# A nanobody against a Niallia monooxygenase: strand, helix and side chain

How does a binder hold a site that is partly greasy and partly polar? Its hydrophobic groups must fit closely, while any polar group it buries needs a partner to replace lost water. That is the problem posed by the strands and helices of our target, an antibiotic biosynthesis monooxygenase from Niallia.

The target sequence, possibly one domain of the protein: MIIQLVENTVKPGKKEEYIKNAKEFCKANKENVDGCLGAYVLTDSEKEDSVYIVNVWESQERMGSEKAGGIFLKHKASLKPYFVKNETTLLELV

The starting nanobody: QVQLVESGGGLVQVGGSLRLSCVVSGSVDGRYPMGWYRQAPGKRREMVADISYGGSAKYAGSVKGRFTISRDNAKKTSYLQMNNVKPEDTGVYYCRLVGWALYWGQGTQVTVSS

The two are predicted to dock like this:
């Protein structure tokens, strides 16, 4: 089980729009991609401009599937204009 | 459009050394982990090494102490230094990058000969 943790620093004044679009992306993953075990949008109480997108994948094969890639490409235009930087971390459940 | 291009594969003698490189071209948003995977004939693709954006490395047990992963973020490049190679290291080596999507290179062949 793999956790894809993406911390996004959003542009000033764009946080609510980003969260709305990020929730649509997470819903699309969870409803349409076999092996997506969960998808969440999180905020950080101490970092006003941060929004996290967390995807939980059954495996790296599932995360790299054609379907998963297609869902990201469909939502990329609604996410990319709103953040100034992001960082991806992969975590494994032990 | 993101492309990962591996180089440095080829023939290497048992006990020898080889250095693989993976250059990322195109626009990749953010900071991303990279890694190296390999596939021997008739086997599944397996992890060899992973490296975080900040340089923290993880290795498969079969290569620990022999292989070293590194990266140069300014050059958008990951390296796999393969030392003391064994016949079981033979296979196609793939570079992998994880951002919003998962990206793979086309692979580079490594053949370990006696």
């Amino acid at each position: 089980m793999i956790i894809q943790l993406v911390e996004n620093t959003v542009k000033p004044g764009k946080k609510e729009e980003y969260i709305k679009n990020a929730k649509e992306f997470c819903k699309a993953n969870k409803e349409n991609v076999d092996g997506c075990l969960g998808a969440y949008v999180l905020t950080d109480s101490e970092k006003e401009d941060s929004v996290y997108i967390v995807n939980v994948w059954e495996s790296q094969e599932r995360m790299g599937s054609e379907k998963a890639g297609g869902i990201f490409l469909k939502h990329k235009a609604s996410l990319k204009p709103y953040f100034v930087k992001n960082e991806t971390t992969l975590l494994e459940l032990v | 459009q993101v492309q990962l291009v591996e180089s440095g594969g080829g023939l290497v003698q048992v006990g020898g050394s080889l250095r693989l490189s993976c250059v990322v071209s195109g626009s990749v948003d953010g900071r991303y982990p990279m890694g190296w995977y390999r596939q021997a004939p008739g086997k599944r693709r397996e992890m060899v090494a992973d490296i975080s954006y900040g340089g923290s490395a993880k290795y498969a047990g079969s290569v620990k102490g022999r292989f070293t992963i590194s990266r140069d973020n300014a050059k958008k490049t990951s390296y796999l230094q393969m030392n003391n190679v064994k016949p079981e290291d033979t296979g196609v080596y793939y570079c992998r990058l994880v951002g919003w999507a998962l990206y793979w290179g086309q692979g580079t062949q490594v053949t370990v000969s006696s």

Every structure and binding outcome here is computed, and none is measured. Numbering is sequential along each chain and follows no antibody scheme. Target residues are marked as such, and all others belong to the nanobody.

At the start, the CDR1 loop lies along a target strand, while CDR3 reaches between strands and helices. Each mutant is made from, and compared with, the best design so far, called the working design.

## The three binding loops

What does G99D do in CDR3? Predicted affinity is much higher, and this becomes the working design. Glycine and aspartate make the same backbone hydrogen bond to target Q4, so the contacts do not explain the gain. Replacing flexible glycine may steady the loop.

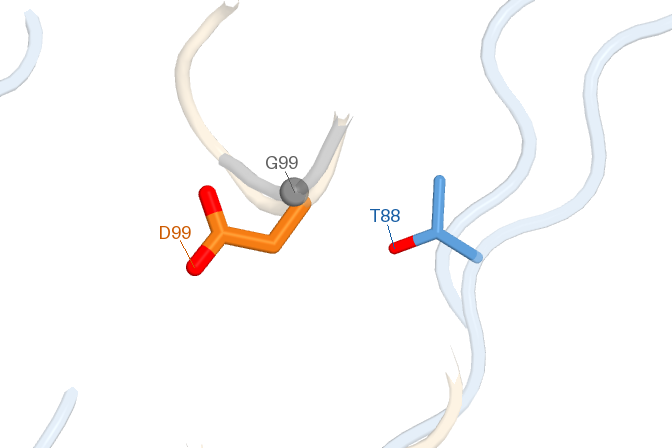
G99D near target T88, with the old side chain gray, the new one orange and target residues blue, as in all close-ups. Here and below, any dashes link polar atoms that lie close in one sampled model; only those that persist from model to model count as bonds in the text.

How about R31D+P33I+D99L+L102A, across CDR1 and CDR3? Computed binding goes down sharply, and no reliable pose emerges. R31 had a salt bridge to target E87, which aspartate would be expected to repel, and P33 rested against target T88 and L90. No single edit can be blamed.

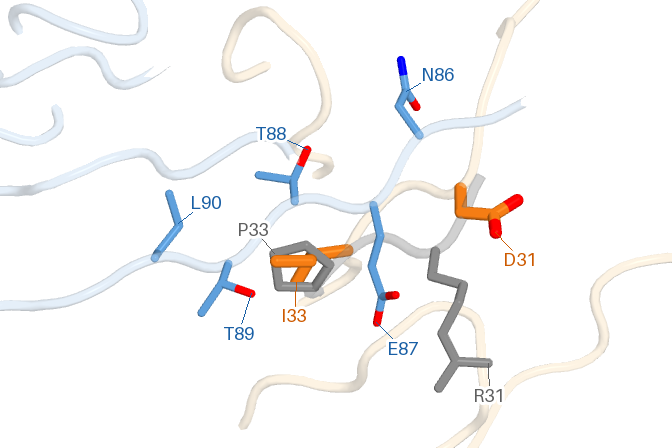
R31D and P33I beside the target stretch from N86 to L90.

Does G54R in CDR2 change anything? The predicted effect is neutral, and the edit is not kept. Glycine had no steady contact, whereas arginine forms a salt bridge with target E87. An exposed ion pair may barely repay the cost of shedding water.

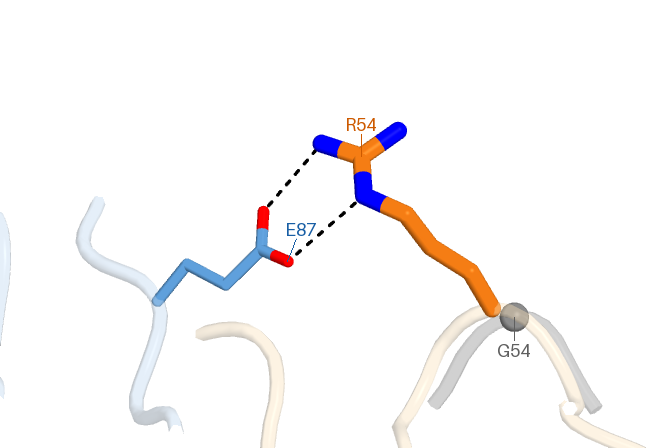
G54R with target E87.

## CDR3 and the helical face

What follows from L102N in CDR3? The mutant underperforms in silico. Leucine lay against target Q60, M63 and G64, while asparagine hydrogen-bonds to the backbone of target M63 and S65. The pose shifts, breaking the bonds from R96 to target Q60 and from D99 and W100 to target Q4. The new polar contacts seem a poor trade.

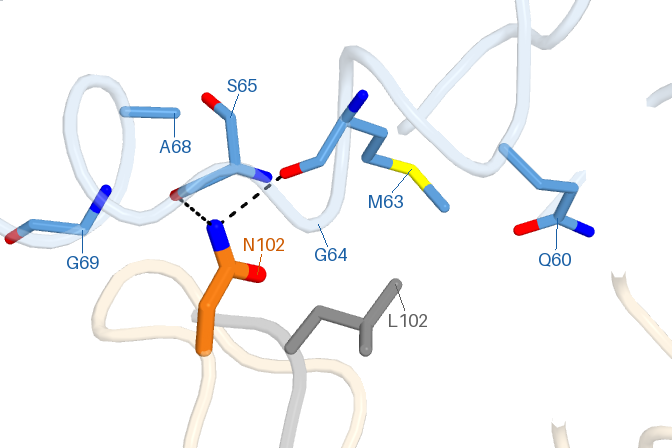
L102N among target Q60, M63, G64 and S65.

And V98S+W100I, in the middle of the loop? The predicted effect is strongly negative, with no dependable placement of the binder. V98 had covered target M63 and L90, and W100 sat among target V6, N8, F25, I53 and F72. Together the edits probably remove too much nonpolar surface.

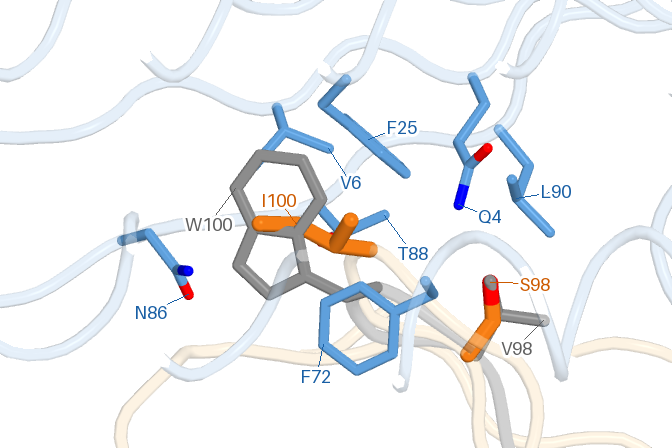
W100I and V98S with target V6, F25, F72 and L90.

Where does D29H+R31E+P33Y+R96Q lead, editing CDR1 and the base of CDR3? Predicted affinity is far lower, and the pose is uncertain. D29 only grazed target N86, but R96 hydrogen-bonded to target Q60. Placing an acid at 31 beside target E87 is one plausible cause among several.

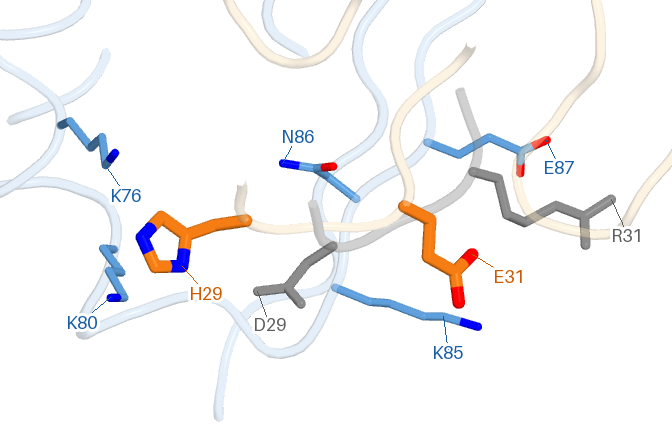
R31E and D29H near target K80, N86 and E87.

What of R96Y+L102V, on either side of CDR3? It outperforms in silico and becomes the working design. Tyrosine keeps the hydrogen bond to target Q60, and the smaller valine stays against target M63 and G64 while leaving Q60. W100 gains a hydrogen bond to target N8 and W104 one to the target G64 backbone, although Y37 loses its bond to target Q60. The credit cannot be divided.

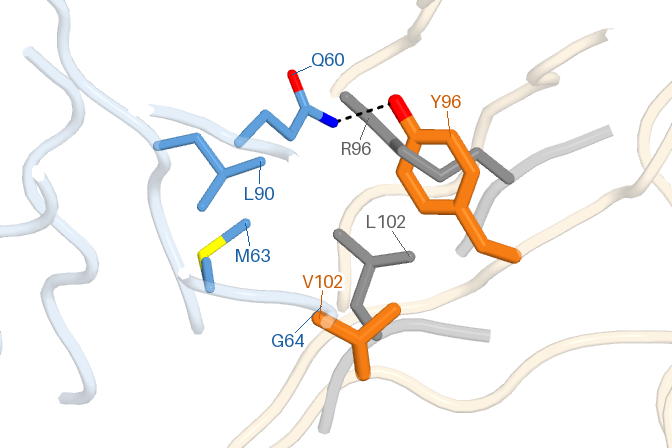
L102V and R96Y with target Q60, M63, G64 and L90.

## CDR3 and its CDR1 neighbors

How do the amides of R31Q+D99Q fare? Computed binding goes down. Both positions keep their backbone hydrogen bonds, and Q99 adds a bond to target N86, but the salt bridge from 31 to target E87 disappears. That loss may matter, though position 99 could contribute.

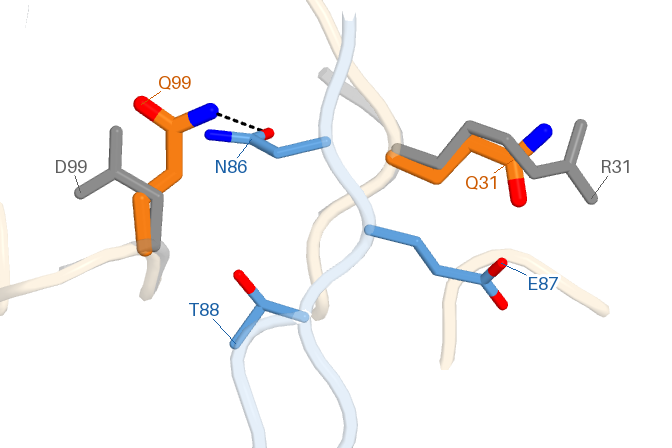
R31Q and D99Q with target N86, E87 and T88.

What happens with the larger side chain of A101I? It is computed to be unfavorable. Like alanine, isoleucine touches target F72. Contacts rearrange elsewhere, with Y96 losing its bond to target Q60 and W100 its bond to target N8. Branching close to the backbone may fit awkwardly here.

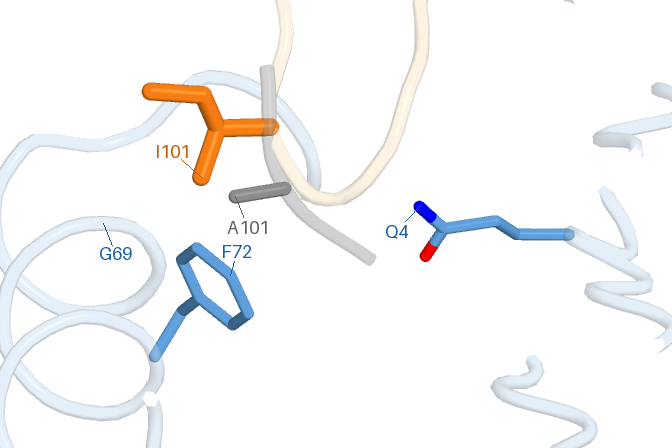
A101I near target Q4, G69 and F72.

What comes of P33L+Y96L+V98P+Y103G? It underperforms badly in silico, and no convincing complex forms. Y103 scarcely reached target F72, but leucine cannot replace the Y96 hydrogen bond to target Q60. Moving prolines may also reshape both loops where they meet target L90.

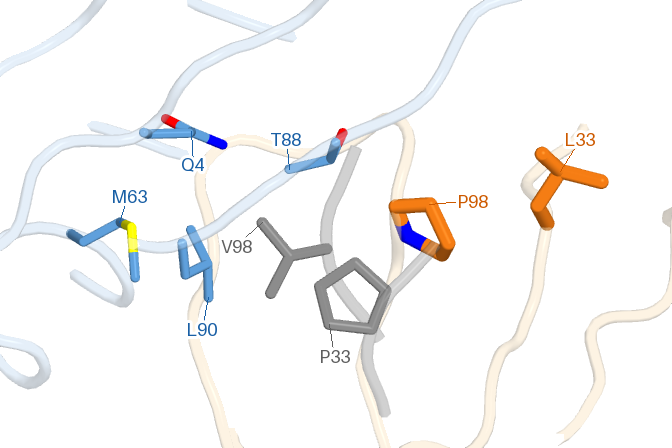
V98P and P33L with target Q4, M63, T88 and L90.

And P33R+D99H, one edit in each loop? The predicted effect is heavily negative, leaving the pose unresolved. A long, charged arginine may suit target T88 and L90 poorly compared with compact proline. Histidine might also disturb the backbone bond from 99 to target Q4.

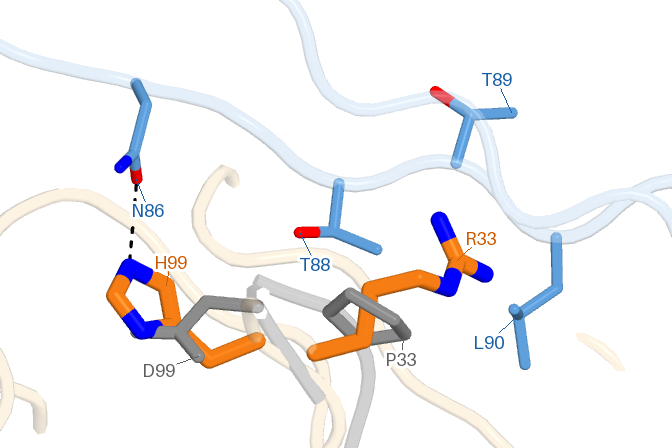
D99H and P33R with target N86, T88 and L90.

How does A101L compare? Predicted affinity is about the same, so A101 stays. Leucine extends the contact from target F72 to G69, while Y96 loses its bond to target Q60 and W100 its backbone bond to target Q4. Leucine branches farther out than isoleucine, which may be why it is tolerated.

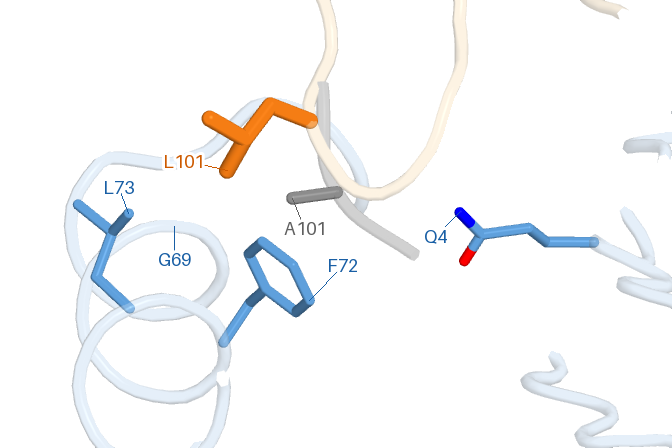
A101L with target G69, F72 and L73.

What does S27Y+P33F+W100E+V102N bring? Computed binding drops steeply, and the binder finds no trustworthy position. S27 only brushed target K80, but W100 lay against target V6, F72 and F83, a costly place to bury a charge. The loss of P33, or of valine against target M63, could also be responsible.

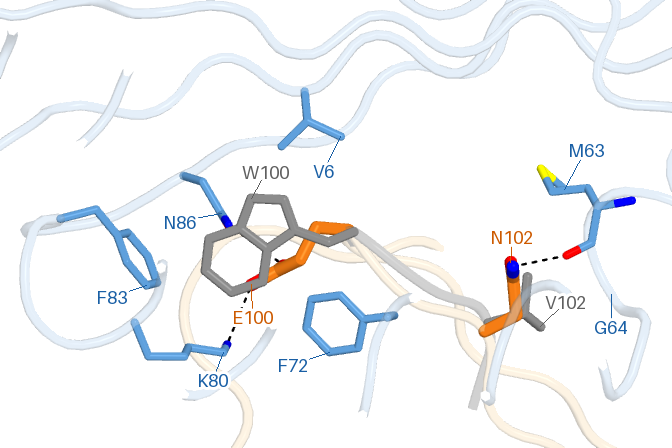
W100E and V102N with target V6, M63, G64, F72 and F83.

## The target strand at E87 and its surroundings

What does R31I do alone? Predicted affinity is lower. Isoleucine keeps the backbone bonds to target N86 and T88 and still touches target E87, but cannot form the salt bridge. With nothing else changing, that ion pair appears to matter.

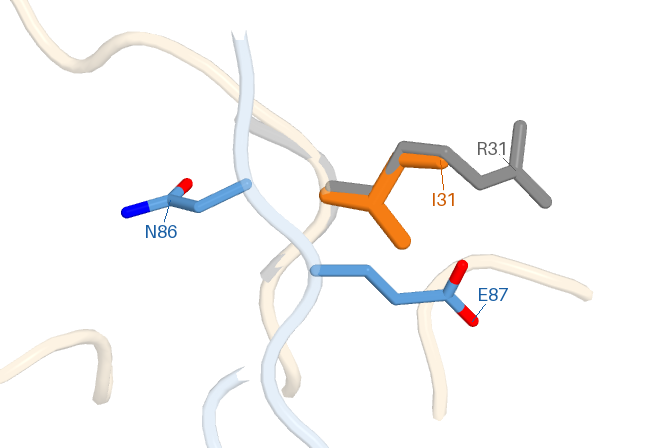
R31I with target N86 and E87.

How about R31K+W100I, which preserves each side chain's general character? The pair is computed to be unfavorable. Lysine, though positive, makes no salt bridge with target E87. I100 touches target V6, F25 and F72 but loses the hydrogen bond to target N8. Either edit may carry the cost, yet the surviving pose shows that W100I need not abolish the modelled complex.

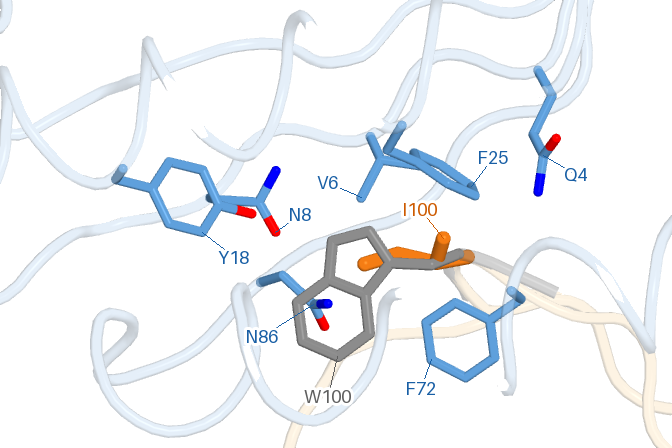
W100I with target V6, N8, F25 and F72.

What results from G54R+S56T+Y96R+A101L, in CDR2 and CDR3? Computed binding goes up, and all four edits enter the working design. R54 forms a salt bridge with target E87, L101 touches target G69 and F72, and R96 keeps the bond to target Q60. Position 56 has no steady contact before or after.

Elsewhere, Y37 regains its bond to target Q60 and K58 pairs with target E92, while W100 reaches target I53 but loses its hydrogen bonds. G54R and A101L were each neutral in earlier designs, so the gain may lie in the combination or in the other edits.

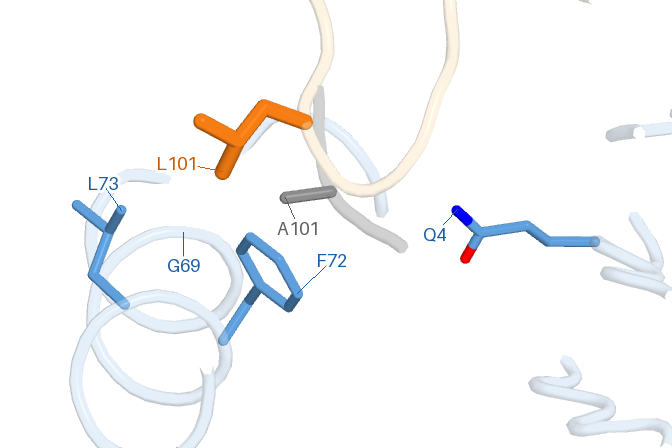
A101L with target Q4, G69, F72 and L73.

And R31S+R54G+L101A+V102L, touching all three loops? Predicted affinity is much lower. The backbone pairing at 31 survives, but target E87 loses its arginine partners. A101 hardly reaches target F72, and L102 trades target M63 for Q60. V98 also leaves target M63 and K58 loses target E92, so the damage is probably shared.

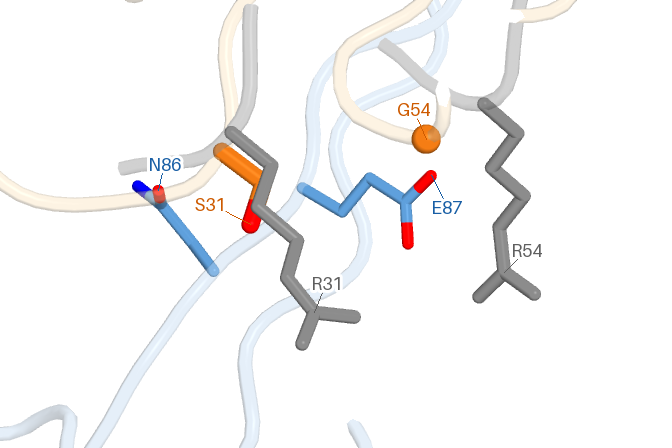
R31S and R54G with target N86 and E87.

What about the small, polar side chain of R31T? The predicted effect is negative. Threonine keeps the backbone bonds to target N86 and T88 but loses contact with target E87, and W100 slips away from target N8. R54 apparently cannot stand in for R31.

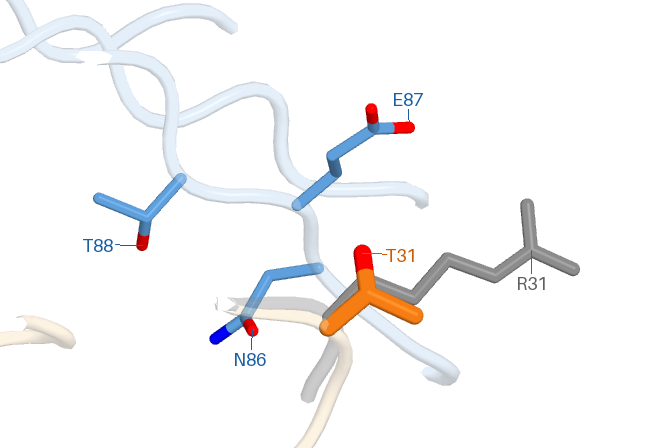
R31T with target N86, E87 and T88.

## The whole interface

The best design overall carries G54R+S56T+G99D+A101L+L102V, with position 96 back at arginine. Its predicted binding is far better than at the start, and its interface is modelled with confidence.

Its sequence: QVQLVESGGGLVQVGGSLRLSCVVSGSVDGRYPMGWYRQAPGKRREMVADISYRGTAKYAGSVKGRFTISRDNAKKTSYLQMNNVKPEDTGVYYCRLVDWLVYWGQGTQVTVSS

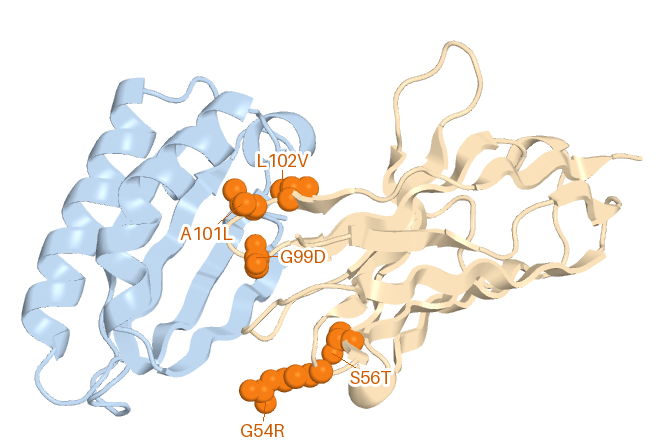
The final complex, with the target pale blue, the binder pale orange and side chains that differ from the start shown as orange spheres.

So what does this target want? Along its strand, the predictions favor backbone pairing with target N86 and T88 and an arginine at 31 to engage target E87. In CDR3 they favor aspartate over glycine at 99, and support tryptophan at 100 against target V6, F25, I53 and F72, although W100 is never replaced alone.

On the helical face, they favor a nonpolar residue such as valine at 102 against target M63 and G64, and alanine or leucine at 101 by target F72. Arginine or tyrosine at 96 can hydrogen-bond to target Q60. P33 and V98 near target L90 seem worth keeping, since every mutant that alters either loses its pose, though always alongside other edits.

The predictions argue against replacing R31, putting asparagine at 102 or isoleucine at 101, and, less certainly, burying a charge at 100. They also caution against counting on an added contact, which may bring no computed gain.